Engineer: The target is a DUF952 domain-containing protein, with this sequence: MSASEIYKIINKDEWAAAEAAGVFKGASIDLTDGYIHFSTPAQAPETAALHFTGQEGLLLVSVSTDALGDALKWEASRGGDLFPHLYAPLEMSHVTRVDDLPVGTDGKHLFPAHVAAVGESS

The starting nanobody, numbered sequentially along its chain, is: QVQLVESGGGLVQAGGSLRLSCAASGYTDSILAIGWFRQAPGKEREGVAAMMTIGDVTLYADSVKGRFTISRDKGKNTVYLQMDSLKPEDTATYYCAAKAEIGGVVGEKQWGQGTQVTVSS

The two are predicted to dock like this:
């Protein structure tokens, strides 16, 4: 386990639907793999760059890994690094905070201070 | 290894229905996720519907929401794709795929052989 807090990048409309339902079952992008994709603090900027460049209306959803139990799996993915994958729905009670993830002038997303750094977690 | 066998494909007229089945067998500690993909000639394989087995949580491609339903027979380790209101653009080879845990390790995605679905106009 490489981080105590992990992040989901998600469209505001999809997240609003999850909040109304009380549970997040996965975004459309999670369909291909059949689990909820997360990123560590160190991984999140690259995830945004590879999959979300230029997209507006995004949120950064923070989740404590302690809350997720055995359903959270750490699997090798791009580049061989371990990524956190949740094979279960995400309960709203497990979410620690939600931040706007705005697009900057160069098309890259502007991460909150605790994540928007070159290193791992703040 | 998990082995996956699809069935239920065929030819159907637009507006019709088909039900695909995916039977999972072989040794595993648990199947974590199982789902359906499709590939039309000259196109890349795309995800259609998926289920995380914890909580029976379902996900759908936008193009099929409201028309397709993934479900599971817990007693038989079988997953179904009910396809209603079929359109010619749904014509494809449909594949079942699963992620399973063996010995505490999540294995590589396992694929079935595919079943052809053809929707005539």
């Amino acid at each position: 386990m490489s981080a105590s807090e992990i992040y989901k990048i998600i469209n505001k409309d999809e997240w609003a639907a999850a909040e109304a339902a009380g549970v997040f079952k996965g975004a459309s992008i999670d369909l291909t793999d059949g689990y909820i994709h997360f990123s560590t603090p160190a991984q999140a900027p690259e995830t945004a760059a590879l999959h979300f460049t230029g997209q507006e209306g995004l949120l950064l959803v923070s989740v404590s890994t302690d809350a997720l139990g055995d359903a959270l799996k750490w699997e090798a993915s791009r580049g061989g690094d371990l990524f956190p994958h949740l094979y279960a729905p995400l309960e709203m009670s497990h979410v620690t905070r939600v931040d706007d993830l705005p697009v900057g002038t160069d098309g890259k997303h502007l991460f909150p201070a605790h994540v928007a750094a070159v290193g791992e977690s703040s | 290894q998990v082995q996956l066998v699809e069935s239920g494909g065929g030819l159907v007229q637009a507006g019709g229905s088909l039900r695909l089945s995916c039977a999972a067998s072989g040794y595993t500690d648990s199947i974590l996720a199982i789902g359906w993909f499709r590939q039309a000639p000259g196109k890349e394989r795309e995800g259609v519907a998926a289920m995380m087995t914890i909580g029976d949580v379902t996900l759908y491609a936008d193009s099929v929401k409201g028309r397709f339903t993934i479900s599971r027979d817990k007693g038989k380790n079988t997953v179904y794709l009910q396809m209603d209101s079929l359109k010619p653009e749904d014509t494809a080879t449909y594949y079942c795929a699963a992620k399973a845990e063996i010995g505490g390790v999540v294995g590589e995605k396992q694929w079935g052989q595919g079943t052809q679905v053809t929707v005539s106009s």

All structures and binding effects here are computed, not measured.

The first trial is I54V. Binder Ile54, in CDR2, rests against target Ala88. What does a shorter branch do?

Analyst: Predicted binding is unchanged. Val54 still reaches Ala88, so the extra carbon seems dispensable. The parent sequence, meaning the best design so far, keeps isoleucine.

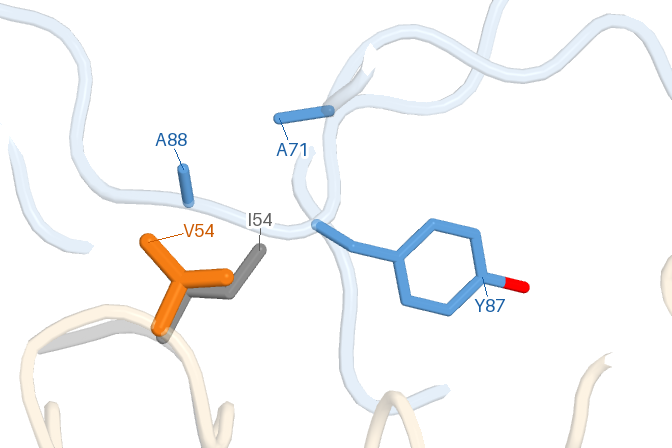
I54V near target Ala71, Tyr87 and Ala88, with the old side chain gray, the new one orange and target residues blue. Here and below, any dashes link polar atoms that lie close in one sampled model; the description keeps to bonds found in a majority of the models.

Engineer: What about V57I? Val57, also in CDR2, lies against target Lys25 and Pro89.

Analyst: The swap is expected to reduce affinity and is dropped. Ile57 touches the same residues, so the contacts don't explain the loss, though added bulk may fit poorly here.

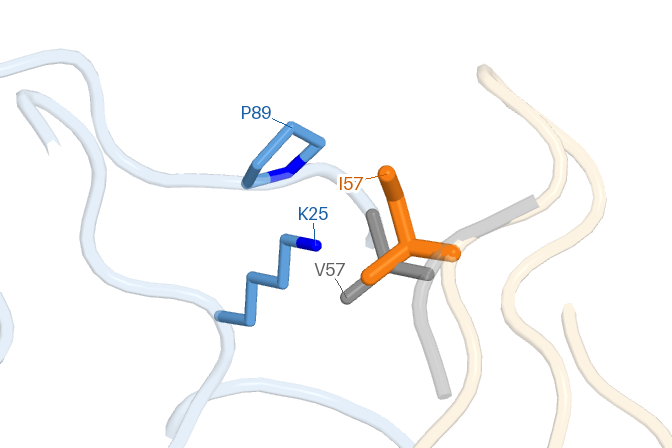
V57I with target Lys25 and Pro89.

Engineer: I54T puts a polar group where Ile54 meets target Ala88. How does it fare?

Analyst: It is predicted to bind about as well as the parent sequence, which stays. Thr54 keeps the Ala88 contact, suggesting that this spot needn't be strictly hydrophobic.

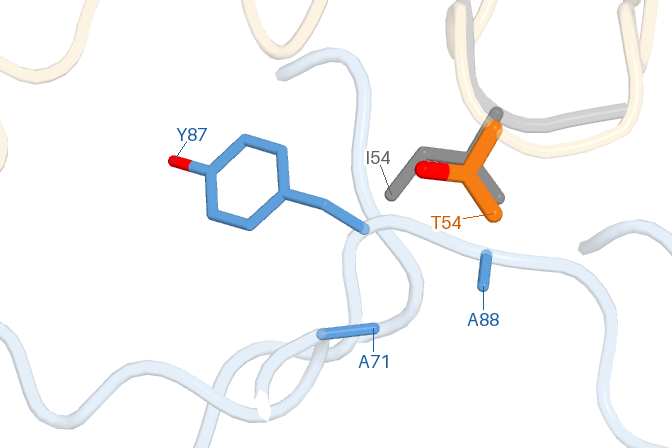
I54T with target Ala71, Tyr87 and Ala88.

Engineer: In CDR1, Leu32 leans on target Tyr87. What happens with L32M?

Analyst: Predicted binding holds level, so leucine stays. Met32 also meets Tyr87, plausibly as an equivalent nonpolar partner. Elsewhere, binder Lys99 gains a hydrogen bond to Tyr87 and binder Val106 leaves target Glu75, among other shifts with no net benefit.

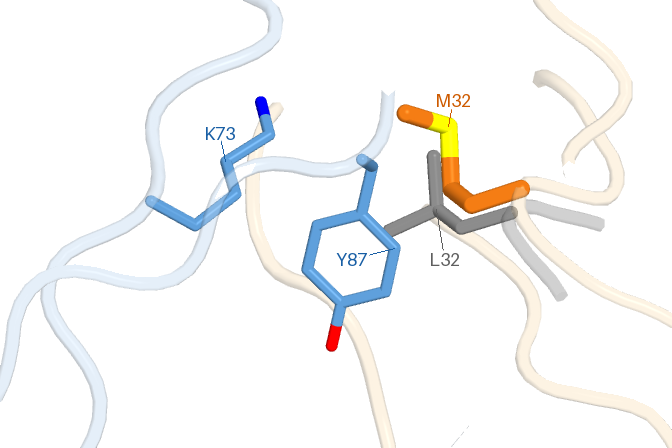
L32M with target Lys73 and Tyr87.

Engineer: V57S replaces the valine touching target Lys25 and Pro89 with something small and polar. What follows?

Analyst: It is predicted to boost binding and enters the parent sequence. Ser57 keeps Pro89 but lets go of Lys25. Since isoleucine goes the other way, less bulk probably suits this position.

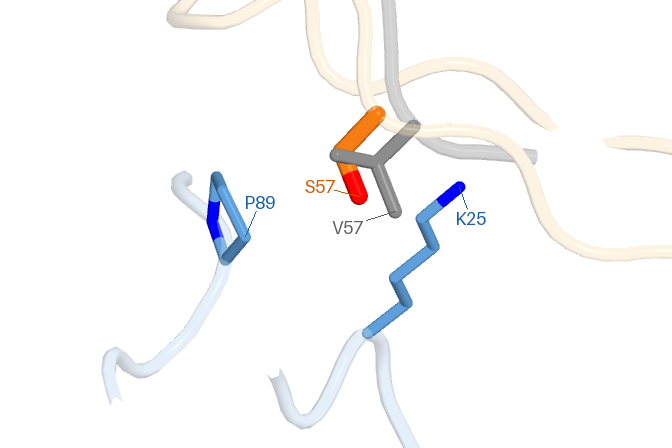
V57S with target Lys25 and Pro89.

Engineer: Next door, Thr58 only grazes target Lys25. Does T58A matter?

Analyst: No change in affinity is expected, and threonine remains. Ala58 is just as marginal to Lys25, so this side chain likely contributes little.

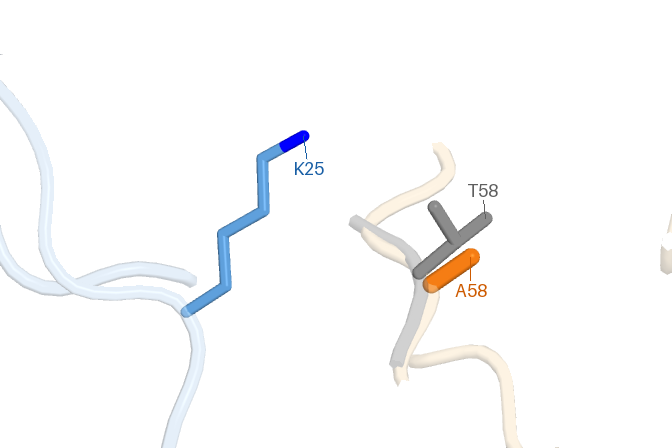
T58A with target Lys25.

Engineer: In CDR3, Lys109 hydrogen-bonds to the backbone of target Thr32. What does K109W do?

Analyst: It is expected to enhance affinity, and it is carried forward. Trp109 keeps that bond and also lies against target Asp33 and Gly34. Its indole can donate a hydrogen bond while covering a broad surface, which may explain the gain. Other contacts shift too: binder Lys99 trades its salt bridge with target Glu75 for a bond to the Asp33 backbone, and target Tyr87 gains binder Val106 while losing binder Ala33.

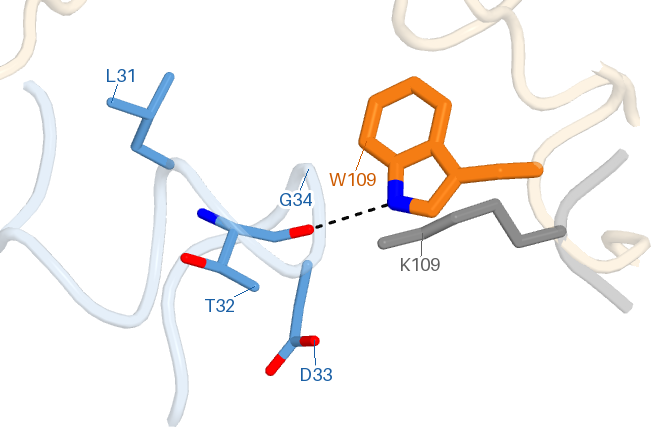
K109W with target Leu31, Thr32, Asp33 and Gly34.

Engineer: That Ala33, in CDR1, sits against target Gly34. How about A33T?

Analyst: This is predicted to bind better and joins Ser57 and Trp109 in the parent sequence. Thr33 holds the contact and adds a hydrogen bond to the Gly34 backbone. Glycine leaves its backbone accessible, which probably suits a short side chain with a hydroxyl.

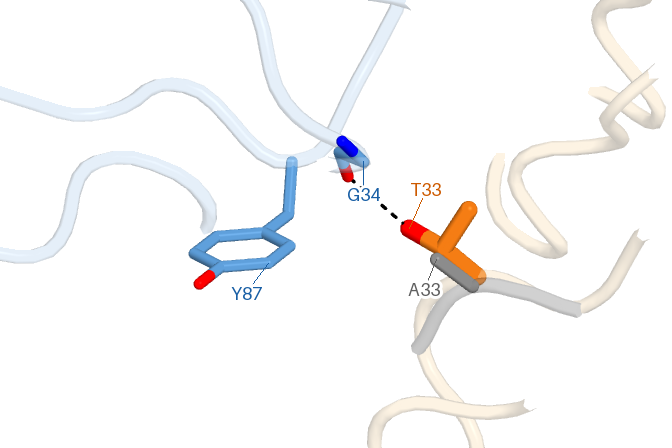
A33T with target Gly34 and Tyr87.

Engineer: Ser57 touches target Pro89. What comes of S57Q?

Analyst: Predicted binding is reduced, so serine stays. Gln57 still meets Pro89, while binder Met52 loses target Tyr87 and picks up Ile36. Taken with isoleucine, this suggests that small size matters more here than polarity alone.

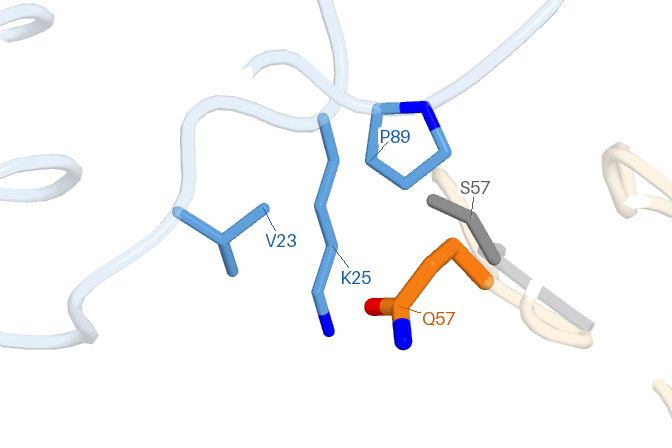
S57Q with target Val23, Lys25 and Pro89.

Engineer: Leu59, in CDR2, spans target Lys25, Gly26, Asp30 and Leu31. And L59N?

Analyst: The prediction is level with the parent sequence, which keeps leucine. Asn59 retains only Leu31 of those partners, but hydrogen-bonds to the backbone of target Ala27. The new bond may offset the lost packing.

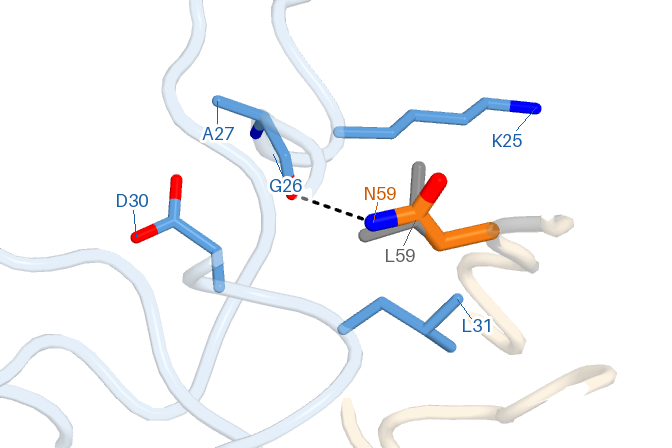
L59N with target Lys25, Gly26, Ala27, Asp30 and Leu31.

Engineer: Ile54 now contacts target Ala71 as well as Ala88. What is the effect of I54P?

Analyst: Proline is predicted to diminish binding and is not kept. Pro54 touches only Ala88. So do the tolerated valine and threonine in their earlier background, so proline's constraint on the loop backbone is a likelier cause than the missing contact.

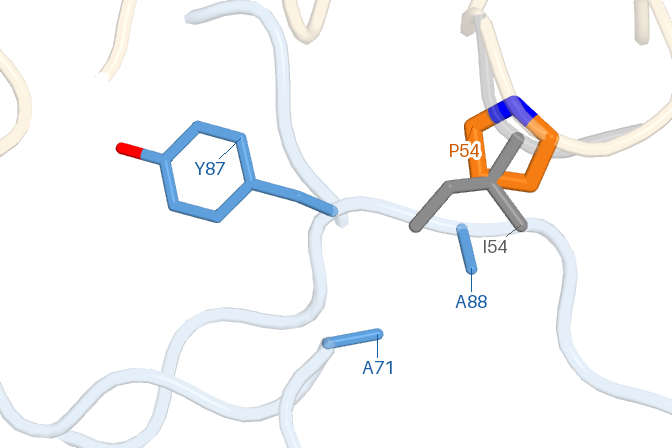
I54P with target Ala71, Tyr87 and Ala88.

Engineer: L32F puts an aromatic ring where Leu32 meets target Tyr87. Where does that land?

Analyst: It scores below the parent sequence in predicted binding, so leucine remains. Phe32 keeps Tyr87 and also reaches target Lys73. Despite the added contact, a rigid ring may fit less comfortably than leucine or methionine.

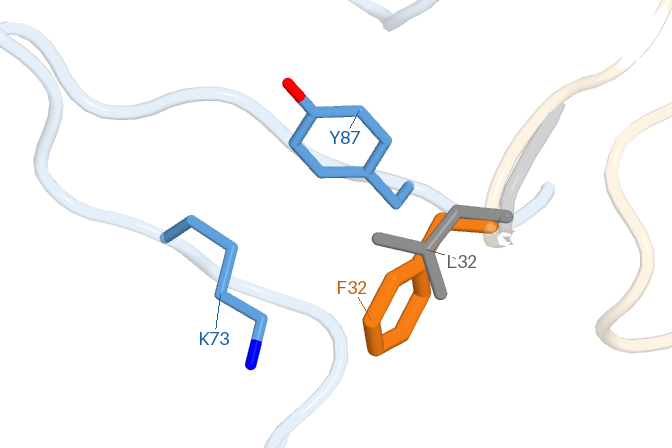
L32F with target Lys73 and Tyr87.

Engineer: L59R brings a positive charge to Leu59's patch of target Lys25, Gly26, Asp30 and Leu31. What happens?

Analyst: It is predicted to bind worse and is set aside. Arg59 exchanges Asp30 for target Ala27 and hydrogen-bonds to the Gly26 backbone, but forms no salt bridge. Neutral asparagine is tolerated, so an unpaired charge beside Lys25 may be the cost.

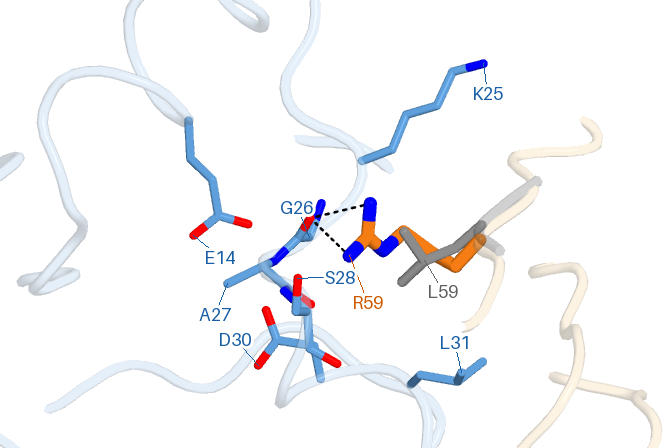
L59R with nearby target residues including Lys25, Gly26, Ala27, Asp30 and Leu31.

Engineer: Met52, in CDR2, nestles against target Tyr35, Tyr87 and Ala88. What does M52K give?

Analyst: Affinity is expected to fall, and methionine stays. Lys52 keeps those contacts and adds a hydrogen bond to the backbone of target Lys25. That bond probably cannot repay the cost of taking a charged group out of water into largely nonpolar surroundings.

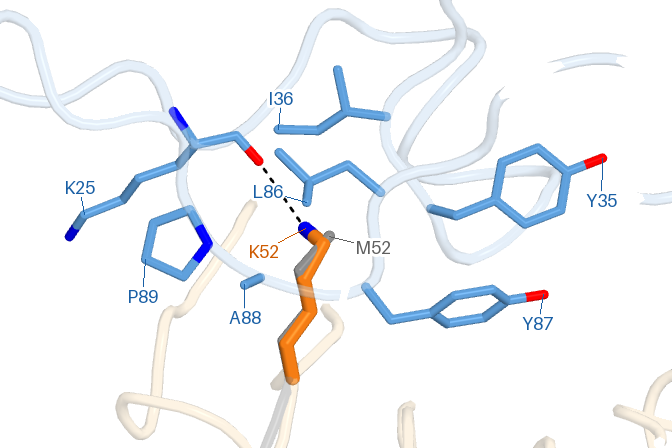
M52K with nearby target residues including Lys25, Tyr35, Tyr87 and Ala88.

Engineer: Val106, in CDR3, touches target Lys73 and Tyr87. V106G removes its side chain. With what result?

Analyst: Predicted binding is essentially unchanged, and the parent sequence keeps valine. The Gly106 backbone hydrogen-bonds to target Glu75, while binder Leu32, Glu101 and Gly104 make new contacts with Lys73. These adjustments may make up for the lost packing.

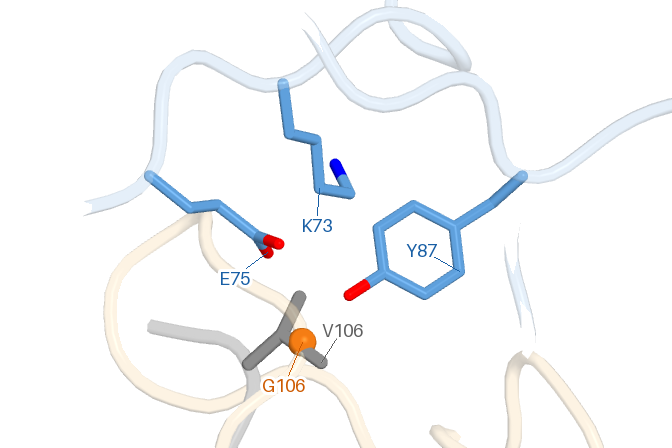
V106G with target Lys73, Glu75 and Tyr87.

Engineer: Lys99, also in CDR3, hydrogen-bonds to the backbone of target Asp33. What about K99A?

Analyst: Predicted binding drops sharply, so lysine stays. Ala99 has no stable contact with the target, and binder Trp109 also loses its bond to the backbone of target Thr32. Lysine appears both to anchor the loop and to support the tryptophan's placement.

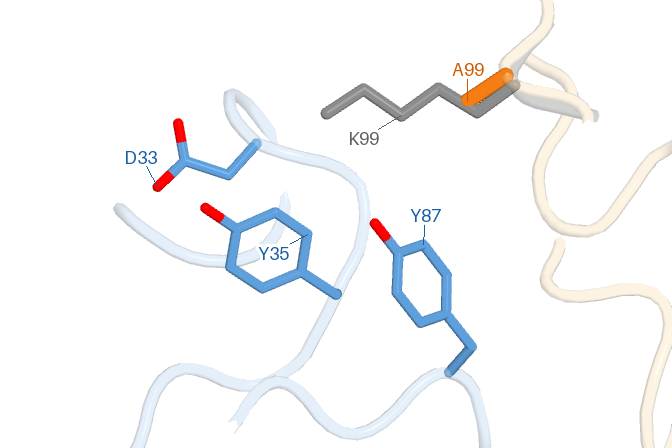
K99A with target Asp33, Tyr35 and Tyr87.

Engineer: How does L59M compare, with Leu59 lying across target Lys25, Gly26, Asp30 and Leu31?

Analyst: The two are predicted to bind about equally, and leucine is retained. Met59 covers the same residues, consistent with a patch that accepts various uncharged side chains of moderate size.

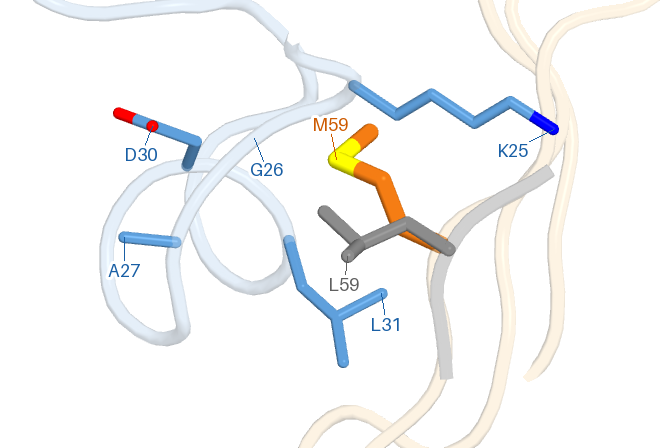
L59M with target Lys25, Gly26, Ala27, Asp30 and Leu31.

Engineer: L32E places an acid where Leu32 rests on target Tyr87. What is the prediction?

Analyst: It is expected to reduce affinity greatly and is not adopted. Glu32 still touches Tyr87 and even forms a salt bridge with target Lys73. Stripping water from a carboxylate beside the ring may cost more than the bridge returns, and binder Glu101 already pairs with that lysine.

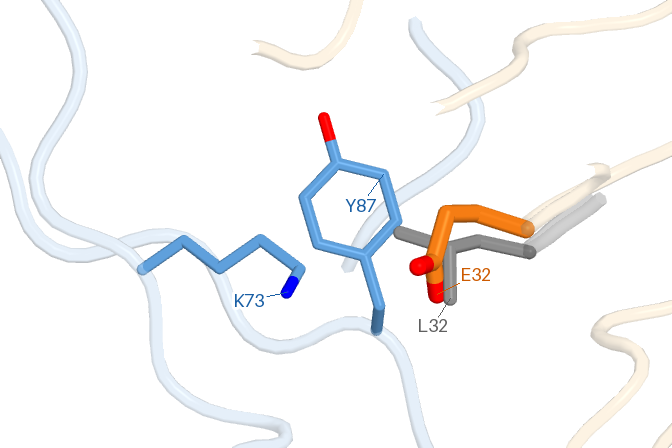
L32E with target Lys73 and Tyr87.

Engineer: Which design comes out best overall?

Analyst: The one carrying A33T, V57S and K109W. It is predicted to bind far better than the start, with a confidently modelled interface. Its sequence is: QVQLVESGGGLVQAGGSLRLSCAASGYTDSILTIGWFRQAPGKEREGVAAMMTIGDSTLYADSVKGRFTISRDKGKNTVYLQMDSLKPEDTATYYCAAKAEIGGVVGEWQWGQGTQVTVSS

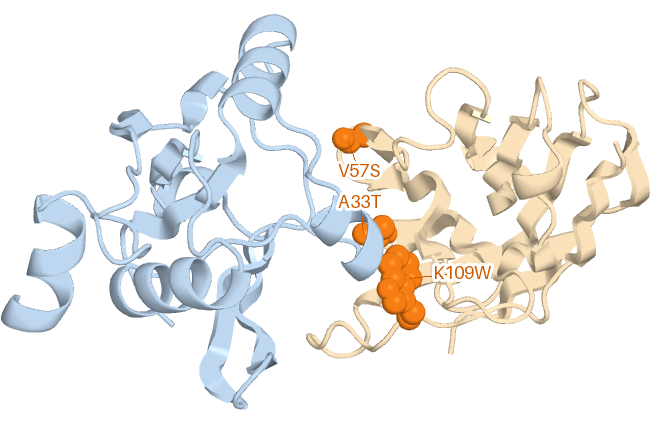
The whole final complex, with the target pale blue, the binder pale orange and side chains that differ from the start as orange spheres.

Engineer: So what does this target want from a binder?

Analyst: The predictions favor hydrogen bonds to the target backbone from Thr32 to Gly34, supplied by binder Trp109, Lys99 and Thr33, with Lys99 especially costly to lose. Around target Tyr87, they favor nonpolar, nonaromatic side chains: leucine or methionine at binder position 32, and methionine at 52. Binder position 57 does best with a small serine beside target Pro89. Binder Phe37 on target Thr32 and binder Glu101 paired with Lys73 also contribute contacts, though neither is varied.

There is more freedom at binder positions 54, which accepts isoleucine, valine or threonine, and 59, which accepts leucine, methionine or asparagine. Alanine at 58 and glycine at 106 are tolerated too. The predictions disfavor glutamate or phenylalanine at 32, positive charge at 52 or 59, proline at 54 and bulk at 57. A new hydrogen bond or salt bridge is not enough when the side chain making it suits its surroundings poorly.